Interviewer: This site on gluconokinase mixes acidic side chains with exposed hydrophobic ones, so a binder has to cover greasy surface without stranding charges. What are we starting from?

The target sequence is MQYPATHLVVMGVAGSGKSTIAAALSKHLGWASAEADEFHPQANIDKMSQGIPLQDEDRWPWLQEIQNWMTEQARAGHSTVLTCSALKQSYRRLLSEAEGRVLFIHLDGDAALLSQRMQGREGHFMPPTLLPSQLATLEPLTAEELEAGSLRLDITRSPEELIAAILVALKLPSGKTPCAN

The starting binder sequence is SRLARIQKRLVHGTFRGQREFRRRKGRMPSFEERRAFKEALFRKLRRHFSLEKAQEIREIAFGQ

Predicted complex (target, then binder):
Amino acid sequence: MQYPATHLVVMGVAGSGKSTIAAALSKHLGWASAEADEFHPQANIDKMSQGIPLQDEDRWPWLQEIQNWMTEQARAGHSTVLTCSALKQSYRRLLSEAEGRVLFIHLDGDAALLSQRMQGREGHFMPPTLLPSQLATLEPLTAEELEAGSLRLDITRSPEELIAAILVALKLPSGKTPCAN
Amino acid sequence: SRLARIQKRLVHGTFRGQREFRRRKGRMPSFEERRAFKEALFRKLRRHFSLEKAQEIREIAFGQ
């Protein structure tokens, strides 16, 4: 089976712009798309609806469902763009076991920048207490992940600059208008 | 409590709405459609909770 199927996992902490970048990538490439929150089992939804944050044991079945979907897409000949915070290397390792080539795109920004951008976007909106927890949990992309083709990108760059850099670095089509669809 | 029941109902309702969308349309919602679900949830939460609490609830549910 010849399958150059590629999965782009746009990752980062809350406020990093994952959905904005993933939406633009998916639209540009014409690839299937998803957000990680679509894959939670009911037990996780029950916990989150009560305001209870998830633990690692809650995350493994959820990450497995994402991996299953990625593999289903690859077997159907489809590349994908999805969002997932993917903060720990162990989470990324599980996702990387999907069929296809799994690449992480880390939208990286420090706490001050993320807080400022969230406040400016929403007016008087203060960062939630979850942002410090997520930053403390974040394990940067490893040398091995970077060598495999995953990217770390600074979110001080505009969305258009980020998209262009991603397409160039991953050797994906960067044309302004579709040529052959 | 009453607030806990409201929170549970609103968050569950949003996840159920997304699942119903997928079933009816036969496709995943677009990123824009998913954003609309999350913004509608936030607006509903703000009727009952402070800005900070409403954001916390949304981020626990959808900030993955």

Designer: A minibinder of 64 residues and three helices. Its structures and all changes in binding come from computer prediction, not laboratory measurement. Each mutant is compared with the parent, meaning the best design so far.

Interviewer: Describe the change in predicted affinity from mutating the binder's lysine 8 to histidine, glutamate 56 to isoleucine and phenylalanine 62 to tyrosine.

Designer: Predicted affinity falls sharply. In the parent, Lys8 in helix 1 grazes target Ser49. In helix 3, Glu56 has no regular partner and Phe62 rests against target Asp37. The mutant cannot be placed reliably on the target, and these modest contacts don't explain why.

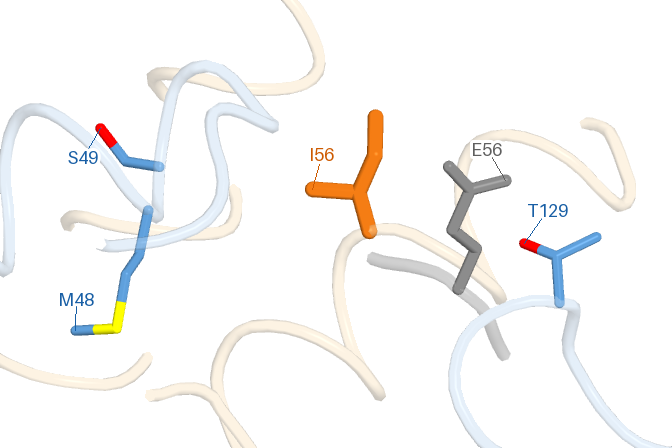
Glutamate 56 to isoleucine, overlaid on the parent's pose near target Met48, Ser49 and Thr129, with the old side chain gray, the new one orange and target residues blue. In every panel, a dashed line is a polar contact in that particular model; the text goes by what most predictions agree on, which may be fewer bonds.

Interviewer: Does phenylalanine 31 to valine weaken binding?

Designer: Yes, greatly, the model predicts. From helix 2, Phe31 lies against target Ala22, Ala23, Ser33, Ala34, Glu35 and Thr83. Valine reaches only Ala23, and binder His12 also stops packing against target Ser49. This patch of mostly small residues seems to need a large side chain to cover it.

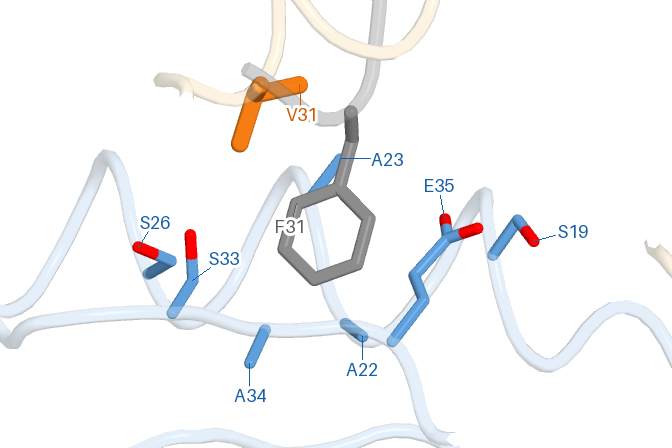
Phenylalanine 31 to valine, with target Ala22, Ala23, Ser33, Ala34 and Glu35.

Interviewer: How does binding shift, if at all, with methionine 28 to phenylalanine, glutamate 32 to threonine and glutamine 64 to leucine?

Designer: It shifts far downward in the prediction. Met28, in the loop before helix 2, nestles against target Glu38, Phe39 and Trp69. Glu32 has no lasting contact, and the terminal Gln64 only skims the target. No dependable pose remains. A rigid ring may fit badly where flexible methionine sat, but that mutation isn't isolated.

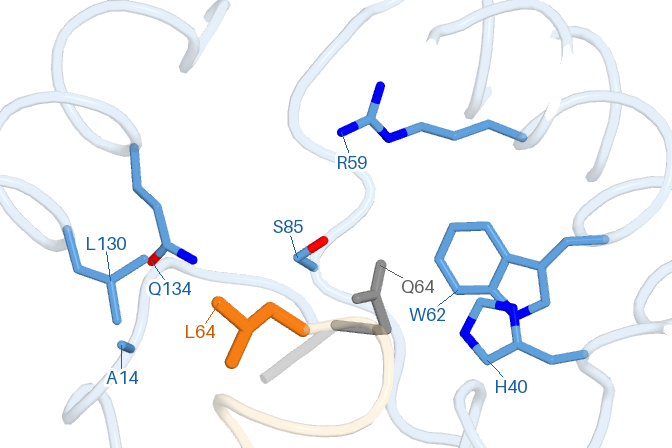
Glutamine 64 to leucine, with target His40, Arg59, Trp62 and Ser85.

Interviewer: Is the mutant with arginine 19 to proline, phenylalanine 31 to tyrosine and arginine 34 to leucine a stronger binder than the parent?

Designer: No, it is predicted to be weaker. Tyr31 keeps the ring's packing and adds hydrogen bonds to the backbone of target Ala34 and Val81. But Leu34, in helix 2, gives up arginine's salt bridges to target Glu35 and Glu38. Pro19 loses a faint contact and may distort helix 1, where His12 loses its hydrogen bond to target Ser49. Tyrosine's own effect can't be separated out.

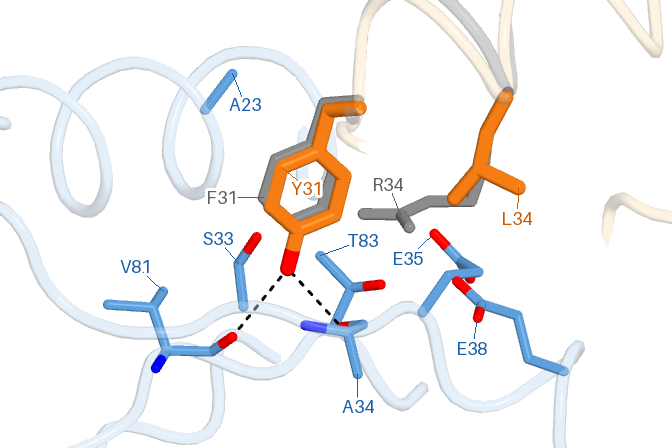
Phenylalanine 31 to tyrosine and arginine 34 to leucine, with target Ala34, Glu35, Glu38 and Val81.

Interviewer: What happens to predicted affinity with arginine 34 to leucine, lysine 38 to methionine and glutamate 59 to proline?

Designer: It drops steeply, and the pose becomes uncertain. Arg34 and Lys38 both pair with the target's acidic stretch, the lysine with Glu35 and Asp37. Hydrophobic replacements can't balance those charges. Glu59 hardly meets the target, but proline there could also disrupt helix 3.

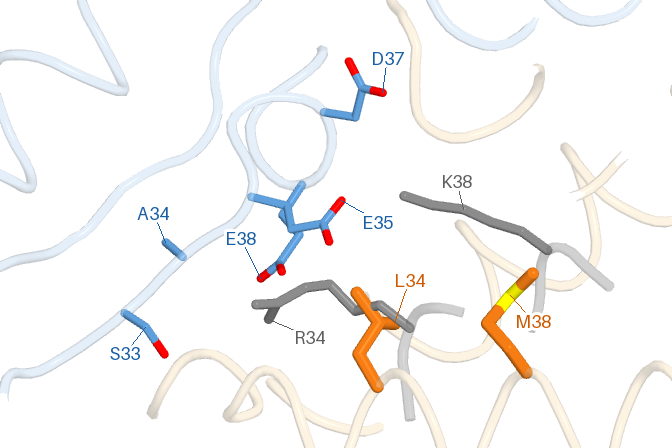
Arginine 34 to leucine and lysine 38 to methionine, with target Glu35, Asp37 and Glu38.

Interviewer: Do glutamine 7 to glutamate, glutamate 59 to proline and glutamine 64 to arginine weaken binding?

Designer: Yes, the predicted loss is large, with no trustworthy pose. Gln7, in helix 1, hydrogen-bonds to the backbone of target Ser49, and glutamate lacks its amide donor. Proline again threatens helix 3, and Arg64 brings a positive charge where glutamine brushed target Arg59. Any of these could contribute.

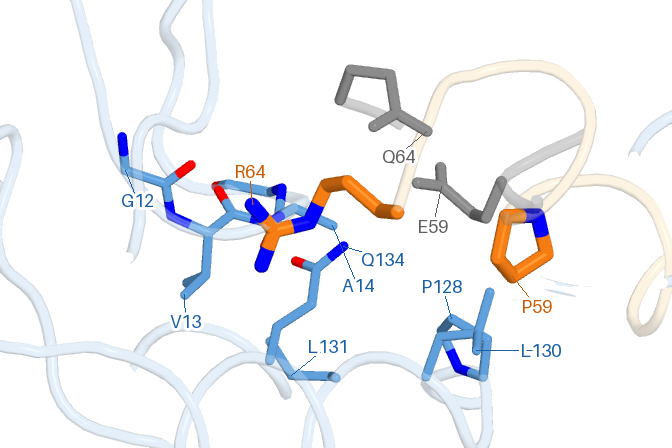
Glutamine 64 to arginine and glutamate 59 to proline, overlaid on the parent's pose near target Ala14, Leu130 and Gln134.

Interviewer: Which way does binding move with phenylalanine 15 to histidine, phenylalanine 31 to leucine and alanine 61 to glycine?

Designer: Far down, by prediction, and the model finds no settled placement. Phe15, in helix 1, covers target Ile45 and Met48, a greasy pair probably less suited to polar histidine. Leucine removes the broad ring at 31. Ala61 makes little contact, though glycine may loosen the end of helix 3.

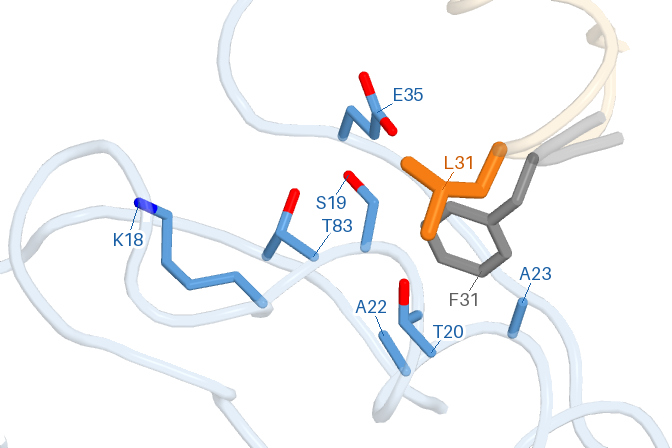
Phenylalanine 31 to leucine, overlaid on the parent's pose near target Ala22, Ala23, Glu35 and Thr83.

Interviewer: Do lysine 8 to tryptophan, glutamate 32 to glutamine and phenylalanine 62 to leucine make a stronger binder?

Designer: No, a much weaker one is predicted, without a reliable pose. Of these positions, only Phe62 makes a firm contact, against target Asp37. Both mutants that replace it fare badly, but both also replace Lys8, so the cause stays open.

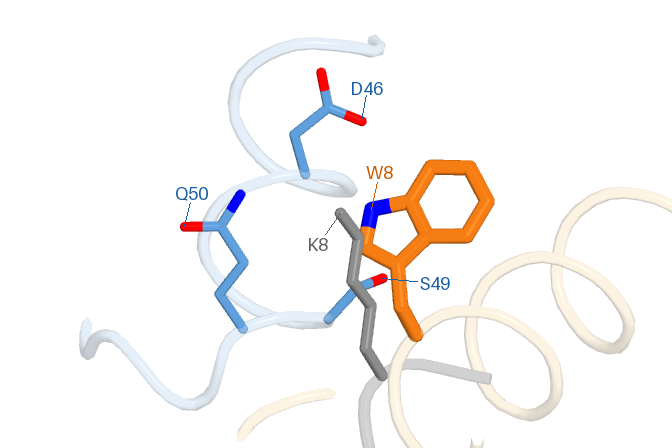
Lysine 8 to tryptophan, with target Asp46, Ser49 and Gln50.

Interviewer: Describe the predicted effect of histidine 12 to glutamate, phenylalanine 42 to tyrosine and alanine 61 to isoleucine.

Designer: Predicted affinity plunges, and no clear pose emerges. His12, in helix 1, touches target Ile45 and hydrogen-bonds to Asp46 and Ser49. Glutamate would put a negative charge beside that aspartate, a plausible source of repulsion. Phe42, in helix 2, and Ala61 make little or no contact in the parent.

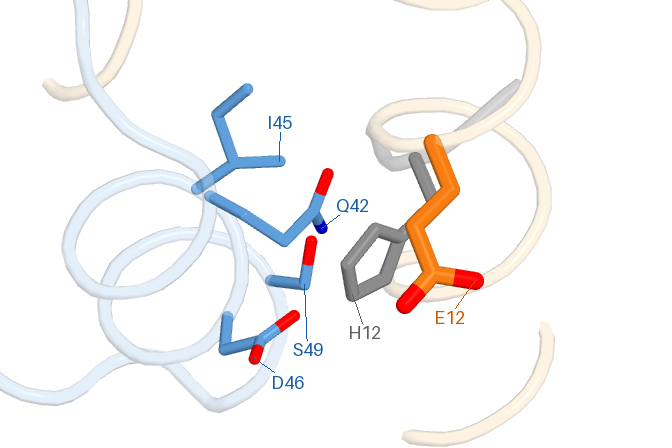
Histidine 12 to glutamate, with target Gln42, Ile45, Asp46 and Ser49.

Interviewer: Does arginine 58 to methionine weaken binding?

Designer: No, it greatly strengthens predicted binding. Arg58, in helix 3, has no steady partner, whereas methionine settles against target Phe125. Helix 2 engages the same target loop: Lys38 also meets Phe125, Arg35 hydrogen-bonds to the backbone of target Arg121, and Glu39 to target His124. A flexible, uncharged side chain seems to suit the aromatic ring and help the loop dock. This mutant becomes the parent.

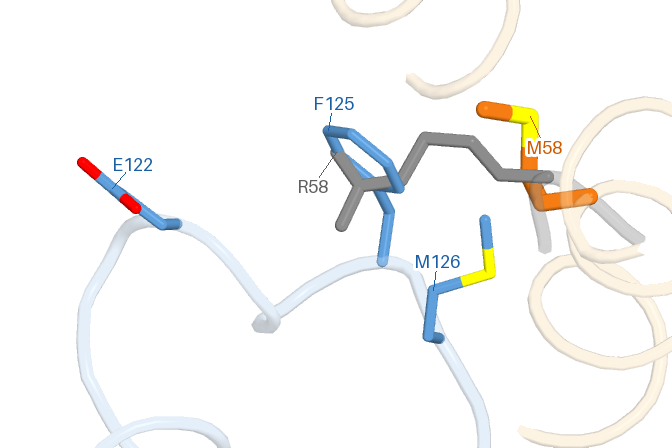
Arginine 58 to methionine, with target Glu122, Phe125 and Met126.

Interviewer: How does binding shift with glutamate 59 to methionine?

Designer: It doesn't shift appreciably in the model. Glu59 now lies against target Pro127 and Leu130, and methionine does likewise, perhaps because either side chain's carbon stretch suffices. Binder Arg19 and Met28 pick up contacts without a clear benefit, so the parent keeps its glutamate.

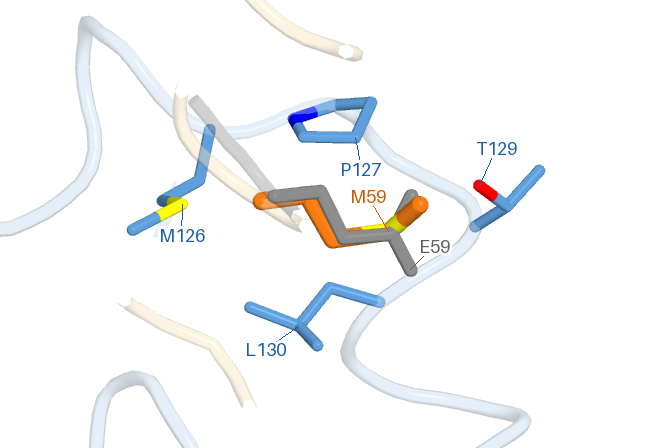
Glutamate 59 to methionine, with target Pro127 and Leu130.

Interviewer: Is the mutant with histidine 12 to lysine, arginine 34 to serine and glutamine 64 to asparagine stronger than the parent?

Designer: Yes, it is predicted to be stronger. Lys12 trades histidine's hydrogen bonds and Ile45 contact for a salt bridge with target Asp46. Ser34 gives up arginine's salt bridges but hydrogen-bonds to target Glu38, as binder Gln18 now does too. Binder Lys38 loses its bridge to target Glu35.

At the tail, Gln64 in this parent hydrogen-bonds to target Arg59 and the backbone of Leu54. Asn64 keeps the Arg59 bond, packs against Leu54 and Trp62, and bonds through its own backbone to Ser85. No single mutation can take the credit, and all three pass into the new parent.

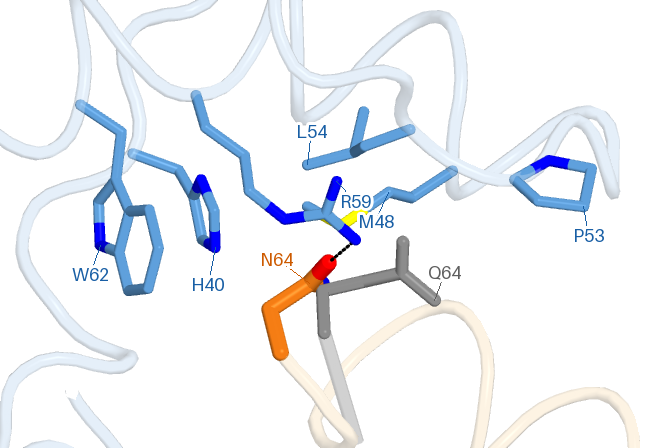
Glutamine 64 to asparagine, with target Leu54, Arg59 and Trp62.

Interviewer: How does predicted affinity respond to lysine 12 to arginine, phenylalanine 15 to arginine and lysine 38 to methionine?

Designer: It falls a long way, leaving no credible pose. Arg12 keeps the positive charge, but Arg15 brings a charge to target Ile45 and Met48, and Met38 can't form lysine's salt bridge to target Asp37. Those two look the likelier causes.

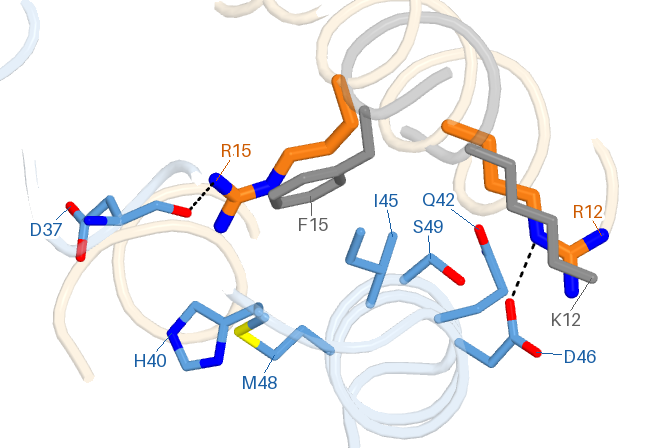
Phenylalanine 15 to arginine and lysine 12 to arginine, with target Ile45, Asp46 and Met48.

Interviewer: Do lysine 12 to leucine, alanine 61 to glutamate and glycine 63 to alanine weaken binding?

Designer: Yes, severely, according to the prediction. Leu12 still touches target Ser49 but loses the bridge to Asp46. Glu61 presses a charge against target Met48, which binder Phe15 no longer covers. In the tail, Ala63 meets target Leu130 but lacks glycine's backbone hydrogen bond to Gln134. Binder Gln7 and Gln55 also lose hydrogen bonds, suggesting a wider disturbance.

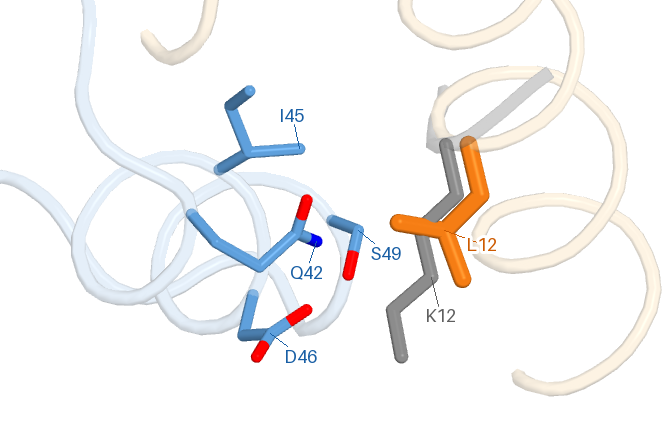
Lysine 12 to leucine, with target Ile45, Asp46 and Ser49.

Interviewer: Does binding shift with glutamine 18 to tyrosine?

Designer: Predicted binding stays about level. From helix 1, tyrosine still leans on target Glu38 but loses glutamine's hydrogen bond. Salt bridges from binder Arg22 to target Glu72 and binder Lys38 to target Glu35 may compensate. The parent keeps Gln18.

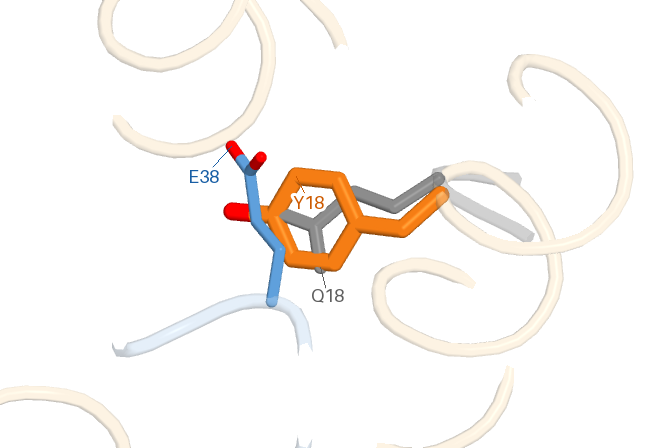
Glutamine 18 to tyrosine, with target Glu38.

Interviewer: Which design comes out best overall?

Designer: The one carrying arginine 58 to methionine, histidine 12 to lysine, arginine 34 to serine and glutamine 64 to asparagine. Its interface is confidently modelled, and it is predicted to bind far better than the start.

Its sequence is SRLARIQKRLVKGTFRGQREFRRRKGRMPSFEESRAFKEALFRKLRRHFSLEKAQEIMEIAFGN

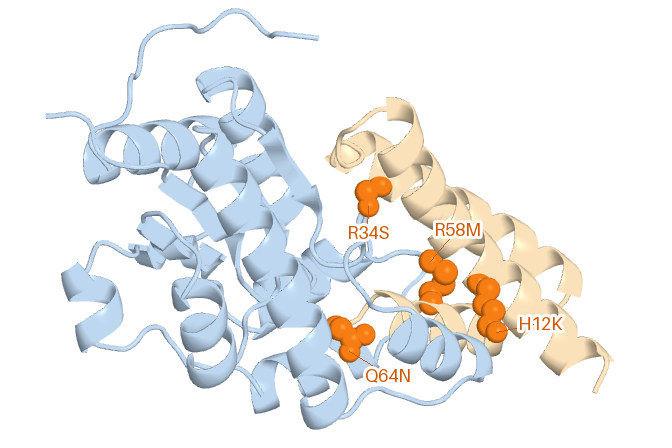
The whole final complex, with the target pale blue, the binder pale orange and side chains that differ from the start as orange spheres.

Interviewer: So what does this target want from a binder?

Designer: The predictions most clearly favor a large ring at binder position 31, over the target patch around Ala23 and Ala34, and methionine at 58 against target Phe125. Both are supported by single mutations.

Less directly, they favor hydrophobic cover from Phe15 on target Ile45 and Met48, and from Met28 on target Phe39 and Trp69. The target's acids appear to want positive or hydrogen-bonding partners: Lys12 for Asp46, Lys38 for Asp37, and Ser34 for Glu38. Gln7, Gly63 and Asn64 add further hydrogen bonds, while positions 18 and 59 tolerate the swaps tried on their own.

The predictions argue against shrinking position 31 to valine. With less certainty, since these changes come in groups, they also disfavor prolines within helices, charges against the target's greasy patches, glutamate facing its Asp46, and hydrophobic replacements for the partners of its acids.